Engineer: How does a small protein grip a site made mostly of loops, where exposed backbone and charges of both signs lie among prolines and aromatic rings? The target is signal peptidase I from Actinomycetes, and the design is an 84-residue minibinder.

Target: MPHDDAPTAPHSAPTHADKPAAAAHAGEPLDAAAHVGRPVPDATVYVGKADLDAPGEQGWLLGHFRPPDDPRHSTDVEIKWGRHPKGDRRAQWVTGEERTALLILISGRFHVELPDRTVVLTEPGDYVVWGKGVDHSWLAEQESVVLTVRWPSVAGYKVPPPE

Starting binder: MKIKNKKYQKDFKKLKKTLKKIHGDKPYELYLDVSIGGLALDFDDSITDKEIEKSYKALRKFNKKWFPQGAFSSEQMEELEEED

In silico complex, binder last:
């Protein structure tokens, strides 16, 4: 019964030295799910790495913008993994936001700027929650990683693309 | 906002050509989603999964280059307003 929750994946990642390498594991193979170059076919499970997945999606890992058959699709919540270089600052304040957000520090030193105060997150796990209508901005005092959870996950206002 | 950066203009034209080729005569709308901070599509219900995948791949490549954090930094805004 292969439902161990602590995978001991072989550290020698499958090379594309001509053949997909079977994962070294105890028990029966799950090699169909480990096929090189494609995601796990089971639409109910996705296993990923945020630093690999987030940059191509403007930091977003999960939300309404994923295809409907993707385990990362959700209209209940959207999640962003933000890796910010030192000195990175949002160019403009967010205004008119209709959603509630939680922002939690994973690493670094990060400022959440609010209308009447700045909250400085300094230790992993420091977080702030703000409700709808709260204008905000941010500044990464050091290289920082933050996780943002925002709900609900709905399409935003459409505007013409910059051109 | 008008983008003066010539590399952006070239990349945007290439994106539009790629999307037109994928969608053919099927209607679609390319827009900026200000909630996520990147370009997105609405498209016809009859578009195939393969066409959807190709469209998202093209958008993802563009968005990674031009909207890497879902919003422009102050530094990026200056670069986009300068002609290359």
């Amino acid at each position: 019964m292969p439902h161990d929750d602590a995978p001991t994946a072989p550290h020698s990642a499958p090379t594309h030295a001509d053949k997909p390498a079977a994962a070294a594991h105890a028990g029966e193979p799950l090699d169909a799910a480990a096929h090189v170059g494609r995601p796990v076919p089971d639409a109910t499970v996705y296993v990923g790495k945020a630093d690999l997945d987030a940059p191509g999606e403007q930091g977003w890992l999960l939300g309404h913008f994923r295809p409907p058959d993707d385990p990362r699709h959700s209209t209940d919540v959207e999640i962003k993994w933000g890796r910010h270089p030192k000195g990175d600052r949002r160019a403009q304040w967010v205004t008119g936001e209709e959603r509630t957000a939680l922002l939690i520090l994973i690493s670094g030193r990060f400022h959440v700027e609010l209308p009447d105060r700045t909250v400085v997150l300094t230790e992993p796990g420091d977080y702030v929650v703000w409700g709808k209508g709260v204008d905000h901005s941010w500044l990464a005092e050091q290289e920082s990683v933050v996780l943002t959870v925002r709900w609900p996950s709905v399409a935003g206002y459409k505007v013409p693309p910059p051109e | 906002m008008k983008i003066k950066n010539k590399k952006y203009q070239k990349d945007f034209k290439k994106l539009k050509k790629t999307l037109k080729k994928i969608h053919g005569d099927k209607p679609y709308e390319l827009y900026l989603d200000v909630s996520i901070g990147g370009l997105a599509l609405d498209f016809d219900d009859s578009i195939t999964d393969k066409e959807i995948e190709k469209s998202y791949k093209a958008l993802r490549k563009f968005n990674k280059k031009w909207f890497p954090q879902g919003a422009f930094s102050s530094e990026q805004m200056e670069e986009l307003e300068e002609e290359d």

Analyst: Every structure and binding effect described here is computed rather than measured. Initially, the binder's L32 and V34 pair with target backbone at V159 and Y157, while its first helix covers the target's tail, P161 to E163.

Engineer: With that design as the parent, what does V34A+S35F+G37V+A71L do?

Analyst: It is predicted to weaken binding sharply. In the parent, loop residue V34 packs against target Y157 and V159, and S35 hydrogen-bonds to target R99; binder G37 and A71 make only glancing contact. The mutant has no reliable placement. Phenylalanine cannot replace serine's hydroxyl bond, but any of the substitutions could contribute.

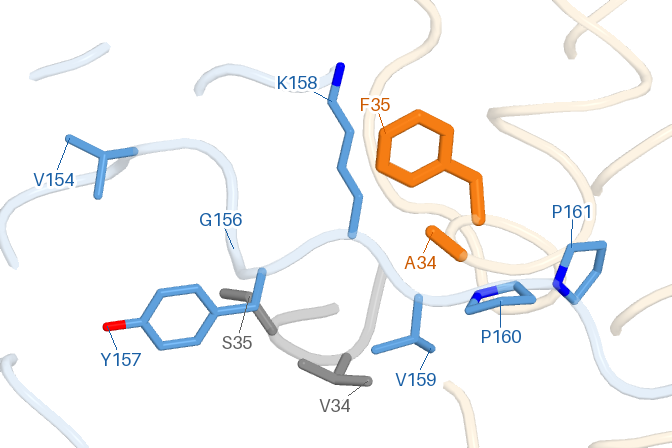
S35F and V34A are overlaid on the parent's pose near target Y157 and V159, with old side chains gray, new ones orange and target residues blue. Throughout, dashed lines are the polar contacts of just the one model drawn; some don't hold up in repeat predictions, and the text doesn't count them.

Engineer: What about Y56N+R60L, in the second helix?

Analyst: It underperforms badly in silico. The parent's Y56 rests on target P67, and its R60 forms a salt bridge with target E57. The new contacts are uncertain, but removing both ring and charge plausibly loosens this helix's hold.

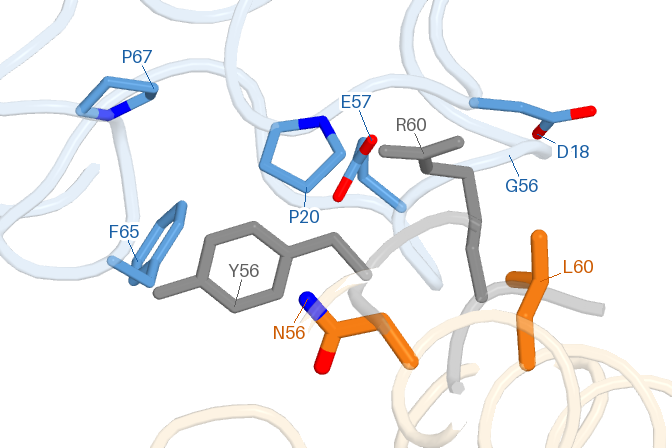
R60L and Y56N are shown near target G56, E57 and P67.

Engineer: And L32I+G37L, in the two strands?

Analyst: Binding is predicted to be severely impaired. The parent's L32 lies against target V159 and P162, while G37 grazes target Q58. No dependable pose emerges, so crowding where leucine replaces glycine is only a possibility.

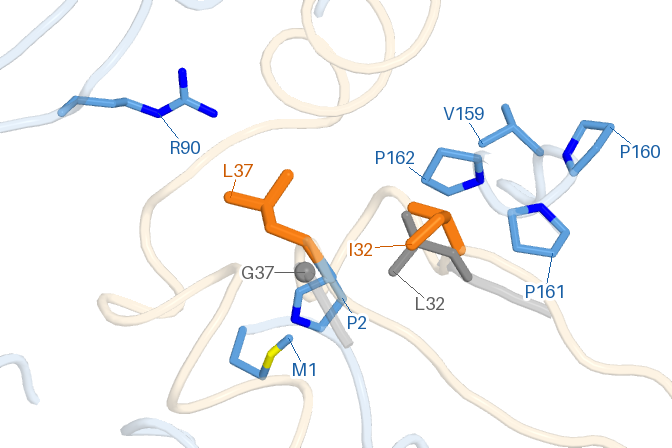
L32I and G37L appear with target R90 and V159 to P162.

Engineer: How does Q69D+M77I fare?

Analyst: It is predicted to weaken binding. The parent's loop residue Q69 hydrogen-bonds to target K80 and R83, and M77, in the third helix, brushes target A91. Aspartate is shorter and lacks the amide donor, which may matter, though the mutant cannot be placed with confidence.

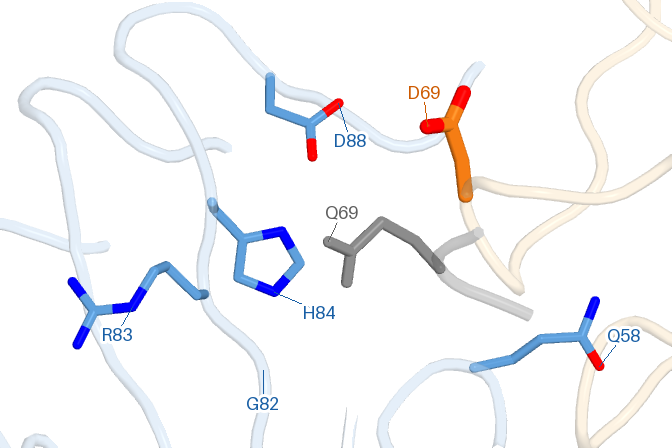
Q69D is shown beside target G82, R83 and H84.

Engineer: What happens with F67Y+S73Y?

Analyst: Predicted binding is essentially unchanged, so the parent stays. Either ring at binder loop position 67 only skims the target. Y73 gains packing and a hydrogen bond with target R90, but binder F72 loses its backbone bond to target A91. Gains and losses may cancel.

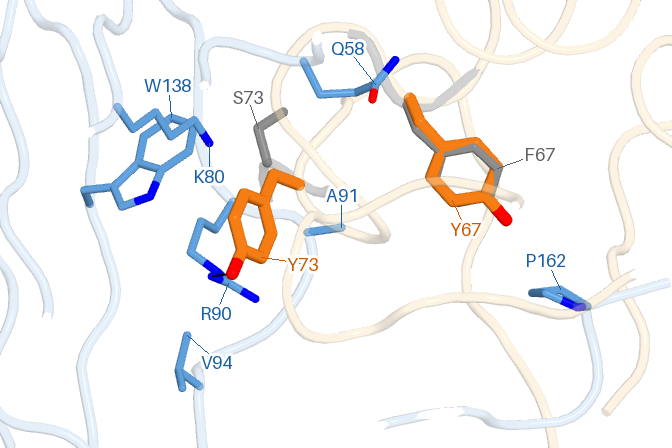
S73Y and F67Y are shown near target Q58 and R90, with the parent overlaid on the new pose.

Engineer: And V34T+I36R, in the loop between the strands?

Analyst: This mutant outperforms the parent in silico and replaces it. R36 keeps isoleucine's packing against target W60 and F65 and adds a salt bridge to target E57. Arginine seems to suit this spot, offering a hydrocarbon stem to the rings and a charge to the acid. T34 keeps its backbone bond to target Y157 but stops packing against that residue. The pose also shifts, and neither substitution can take sole credit.

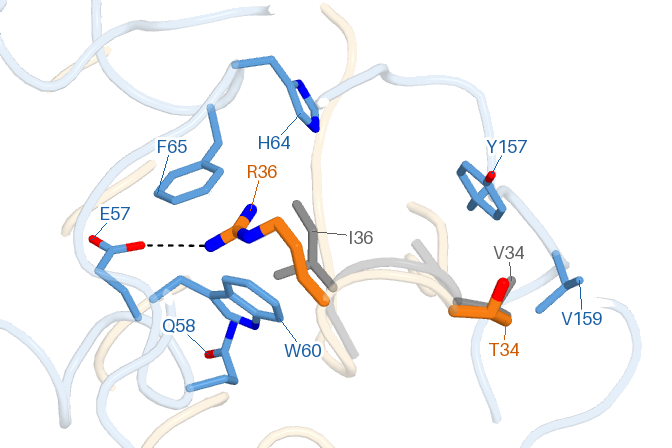
I36R and V34T are shown with target E57, W60, F65 and Y157.

Engineer: What does S35Q+G70L do?

Analyst: It is predicted to impair binding greatly. The parent's S35 hydrogen-bonds to target R99 and R150, while G70, in another loop, hardly meets the target. Glutamine may be too long, or leucine may restrict a flexible turn; without a trustworthy pose, the cause stays open.

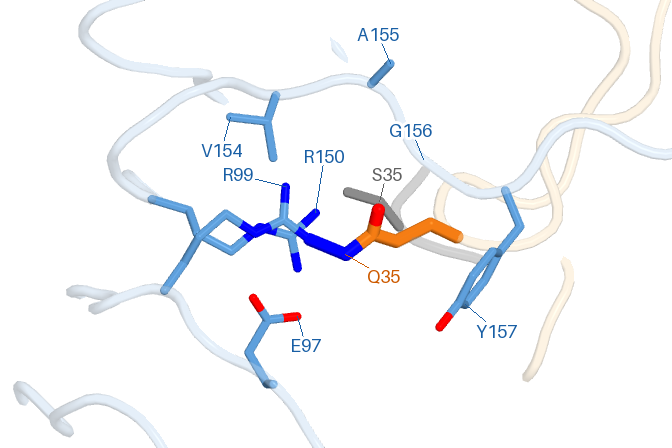
S35Q appears among target R99, R150 and Y157.

Engineer: How about E75K+M77L, in the third helix?

Analyst: It is predicted to strengthen binding, and both substitutions carry forward. E75 has no stable partner, whereas K75 lies against target P85, G87 and D88 and bonds to D88 through its backbone. Neighbouring binder S74 gains hydrogen bonds to target D88 and R89. L77 touches target A91 less than methionine does. Replacing a negative charge near D88 may let the helix settle closer, though that effect is not isolated.

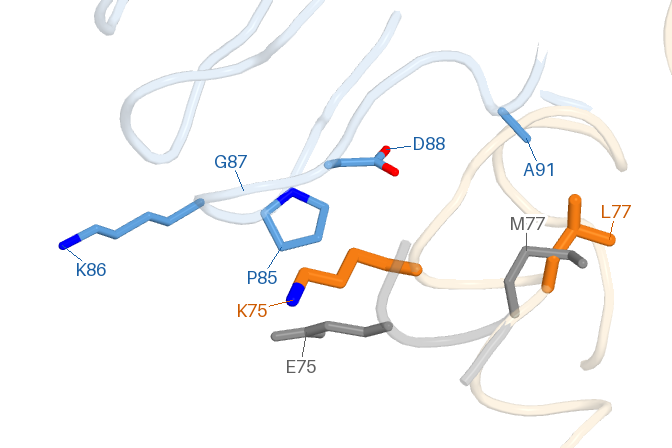
E75K and M77L are shown near target P85, D88 and A91, with the parent overlaid on the new pose.

Engineer: What comes of Q69L+S73K?

Analyst: It underperforms by a wide margin in silico. L69 contacts target H84 but loses glutamine's bond to the target's R83 backbone. K73 trades serine's hydrogen bond to target D88 for a salt bridge, yet the pose shifts and binder S74 and K75 lose their bonds to D88. The new charge pair apparently cannot offset those losses.

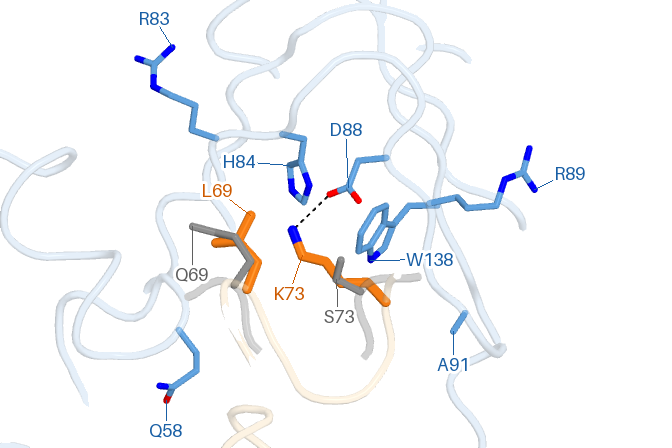
Q69L and S73K appear with target R83, H84, D88 and W138.

Engineer: And F12K+F72T?

Analyst: Binding is predicted to weaken greatly. In the first helix, F12 covers target P161 and E163, while K12 finds no lasting contact. The pose moves, and binder Y8 and K16 lose contacts with that tail. Loop residue T72 retains phenylalanine's contacts with target R90 and A91, so suspicion falls more on losing the ring against proline.

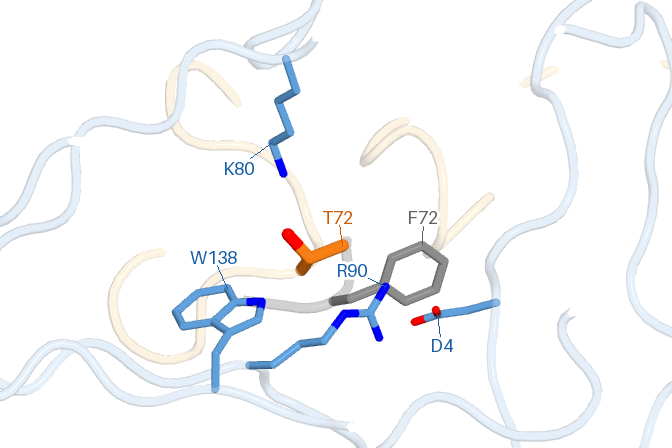
F72T is shown near target K80, R90 and W138.

Engineer: What about L32V+P68F?

Analyst: This pair is predicted to impair binding severely. The shorter V32 still holds target V159 but no longer reaches P162. The parent's loop residue P68 sits against target P55 and shares a backbone bond with target G59; F68 keeps neither, and the binder shifts. Proline's rigidity may shape that loop for contact.

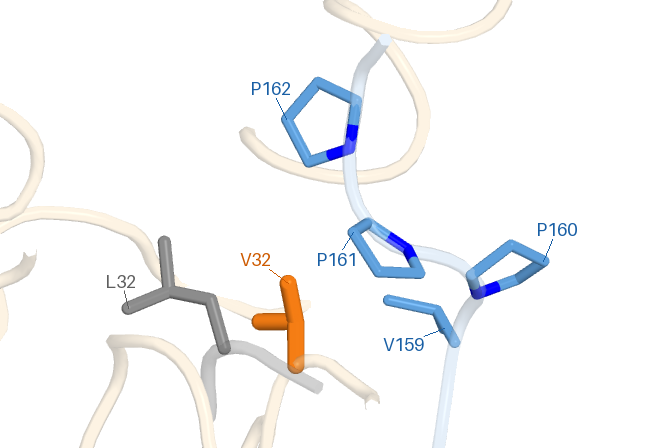
L32V is shown beside target V159 to P162.

Engineer: How does I3T+I52K+Q69N+Q76E compare?

Analyst: It is predicted to improve binding and becomes the parent. Near the binder's N terminus, T3 preserves isoleucine's packing and adds hydrogen bonds to the backbone of target E163, which binder M1 now bonds to as well. N69 keeps the bonds to target K80 and R83, while its packing moves from target G82 and R83 to H84. Helical binder positions 52 and 76 have no persistent target contact before or after. The added backbone bonds are a plausible explanation, but the gain belongs to the whole set.

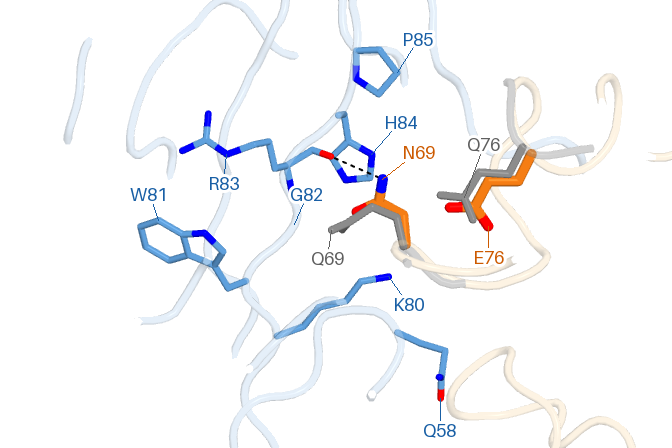
Q69N and Q76E appear with target K80, R83 and H84.

Engineer: What does F12Y+N69D do?

Analyst: It underperforms heavily in silico. Y12 keeps phenylalanine's contacts with the target's tail, but D69 loses the bond to target R83 and the packing against H84, and the pose changes. An amide can donate a hydrogen bond to backbone oxygen and a carboxylate cannot. That inference fits the earlier aspartate and leucine mutants too, although each carries another substitution.

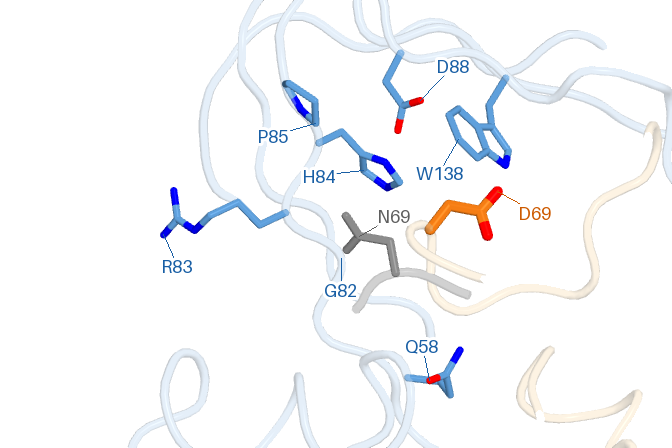
N69D is shown near target R83, H84 and D88.

Engineer: And D33H+S35N?

Analyst: It is predicted to weaken binding substantially. At the end of the first strand, D33 hydrogen-bonds to the backbone of target G156, whereas H33 merely rests against target A155 and G156. N35 keeps serine's hydrogen bonds and also touches G156. The lost bond or added bulk may matter, but the contacts do not fully explain so large a drop.

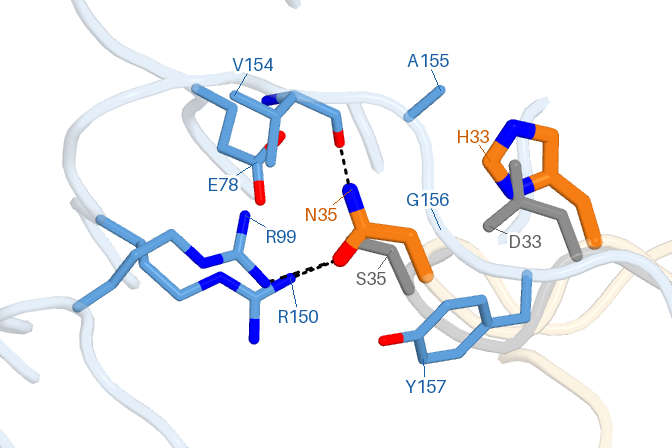
S35N and D33H are shown with target R99, R150, A155 and G156.

Engineer: What about L32I+R36M+G38A+R60A?

Analyst: Binding is predicted to be strongly impaired. I32 adds packing along the target's tail, and A38, in the second strand, meets target Q58. M36 still lies against target W60 and F65 but cannot form the salt bridge to E57, and A60 gives up arginine's contact with that same acid. Binder P68 also loses its hold on target P55 and G59. Extra nonpolar contact seems a poor exchange for these interactions.

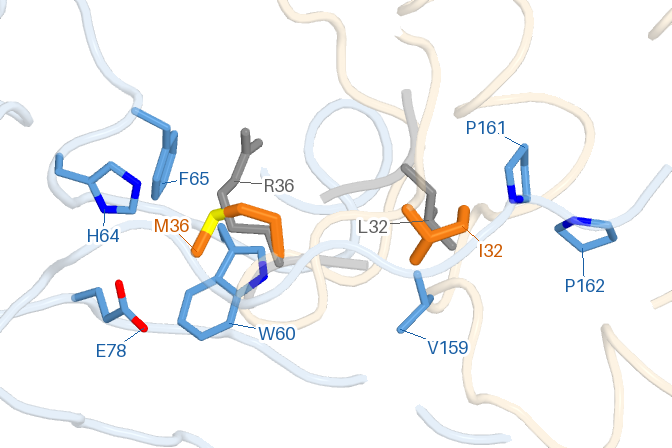
R36M and L32I appear with target W60, F65, V159 and P161.

Engineer: Which design is best overall?

Analyst: The one carrying I3T+V34T+I36R+I52K+Q69N+E75K+Q76E+M77L, which far outperforms the starting design in silico and has a confidently predicted interface.

Final binder: MKTKNKKYQKDFKKLKKTLKKIHGDKPYELYLDTSRGGLALDFDDSITDKEKEKSYKALRKFNKKWFPNGAFSSKELEELEEED

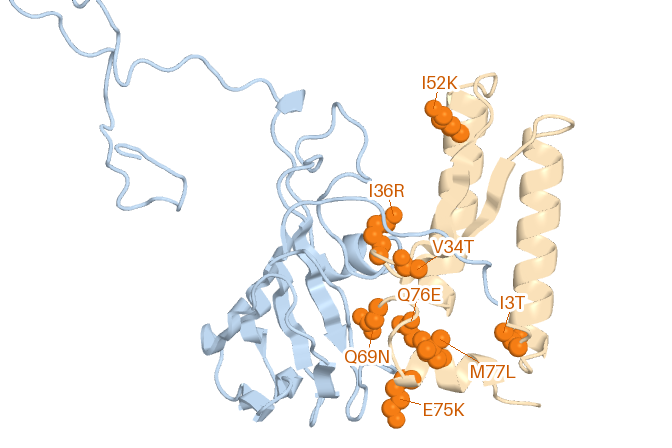
The whole final complex is shown with the target pale blue, the binder pale orange and side chains that differ from the start as orange spheres.

Engineer: So what does this target want from a binder?

Analyst: The predictions favor backbone pairing from binder positions 32 and 34 to target V159 and Y157, with binder E29 and D42 countering target K158. Along the target's tail, they favor aromatic rings at binder positions 8 and 12 and threonine at 3. In the binder's central loop, they favor a small hydroxyl at 35, facing target R99 and R150, and arginine at 36, spanning target W60, F65 and E57. Further along the binder, they favor proline at 68, an amide at 69, and serines at 73 and 74 followed by lysine beside target D88.

Because the substitutions come in groups, these preferences are inferences. The predictions argue against acid or leucine at binder position 69, bulk at glycines 37 and 70, larger residues at 35, and removing the arginines facing target E57.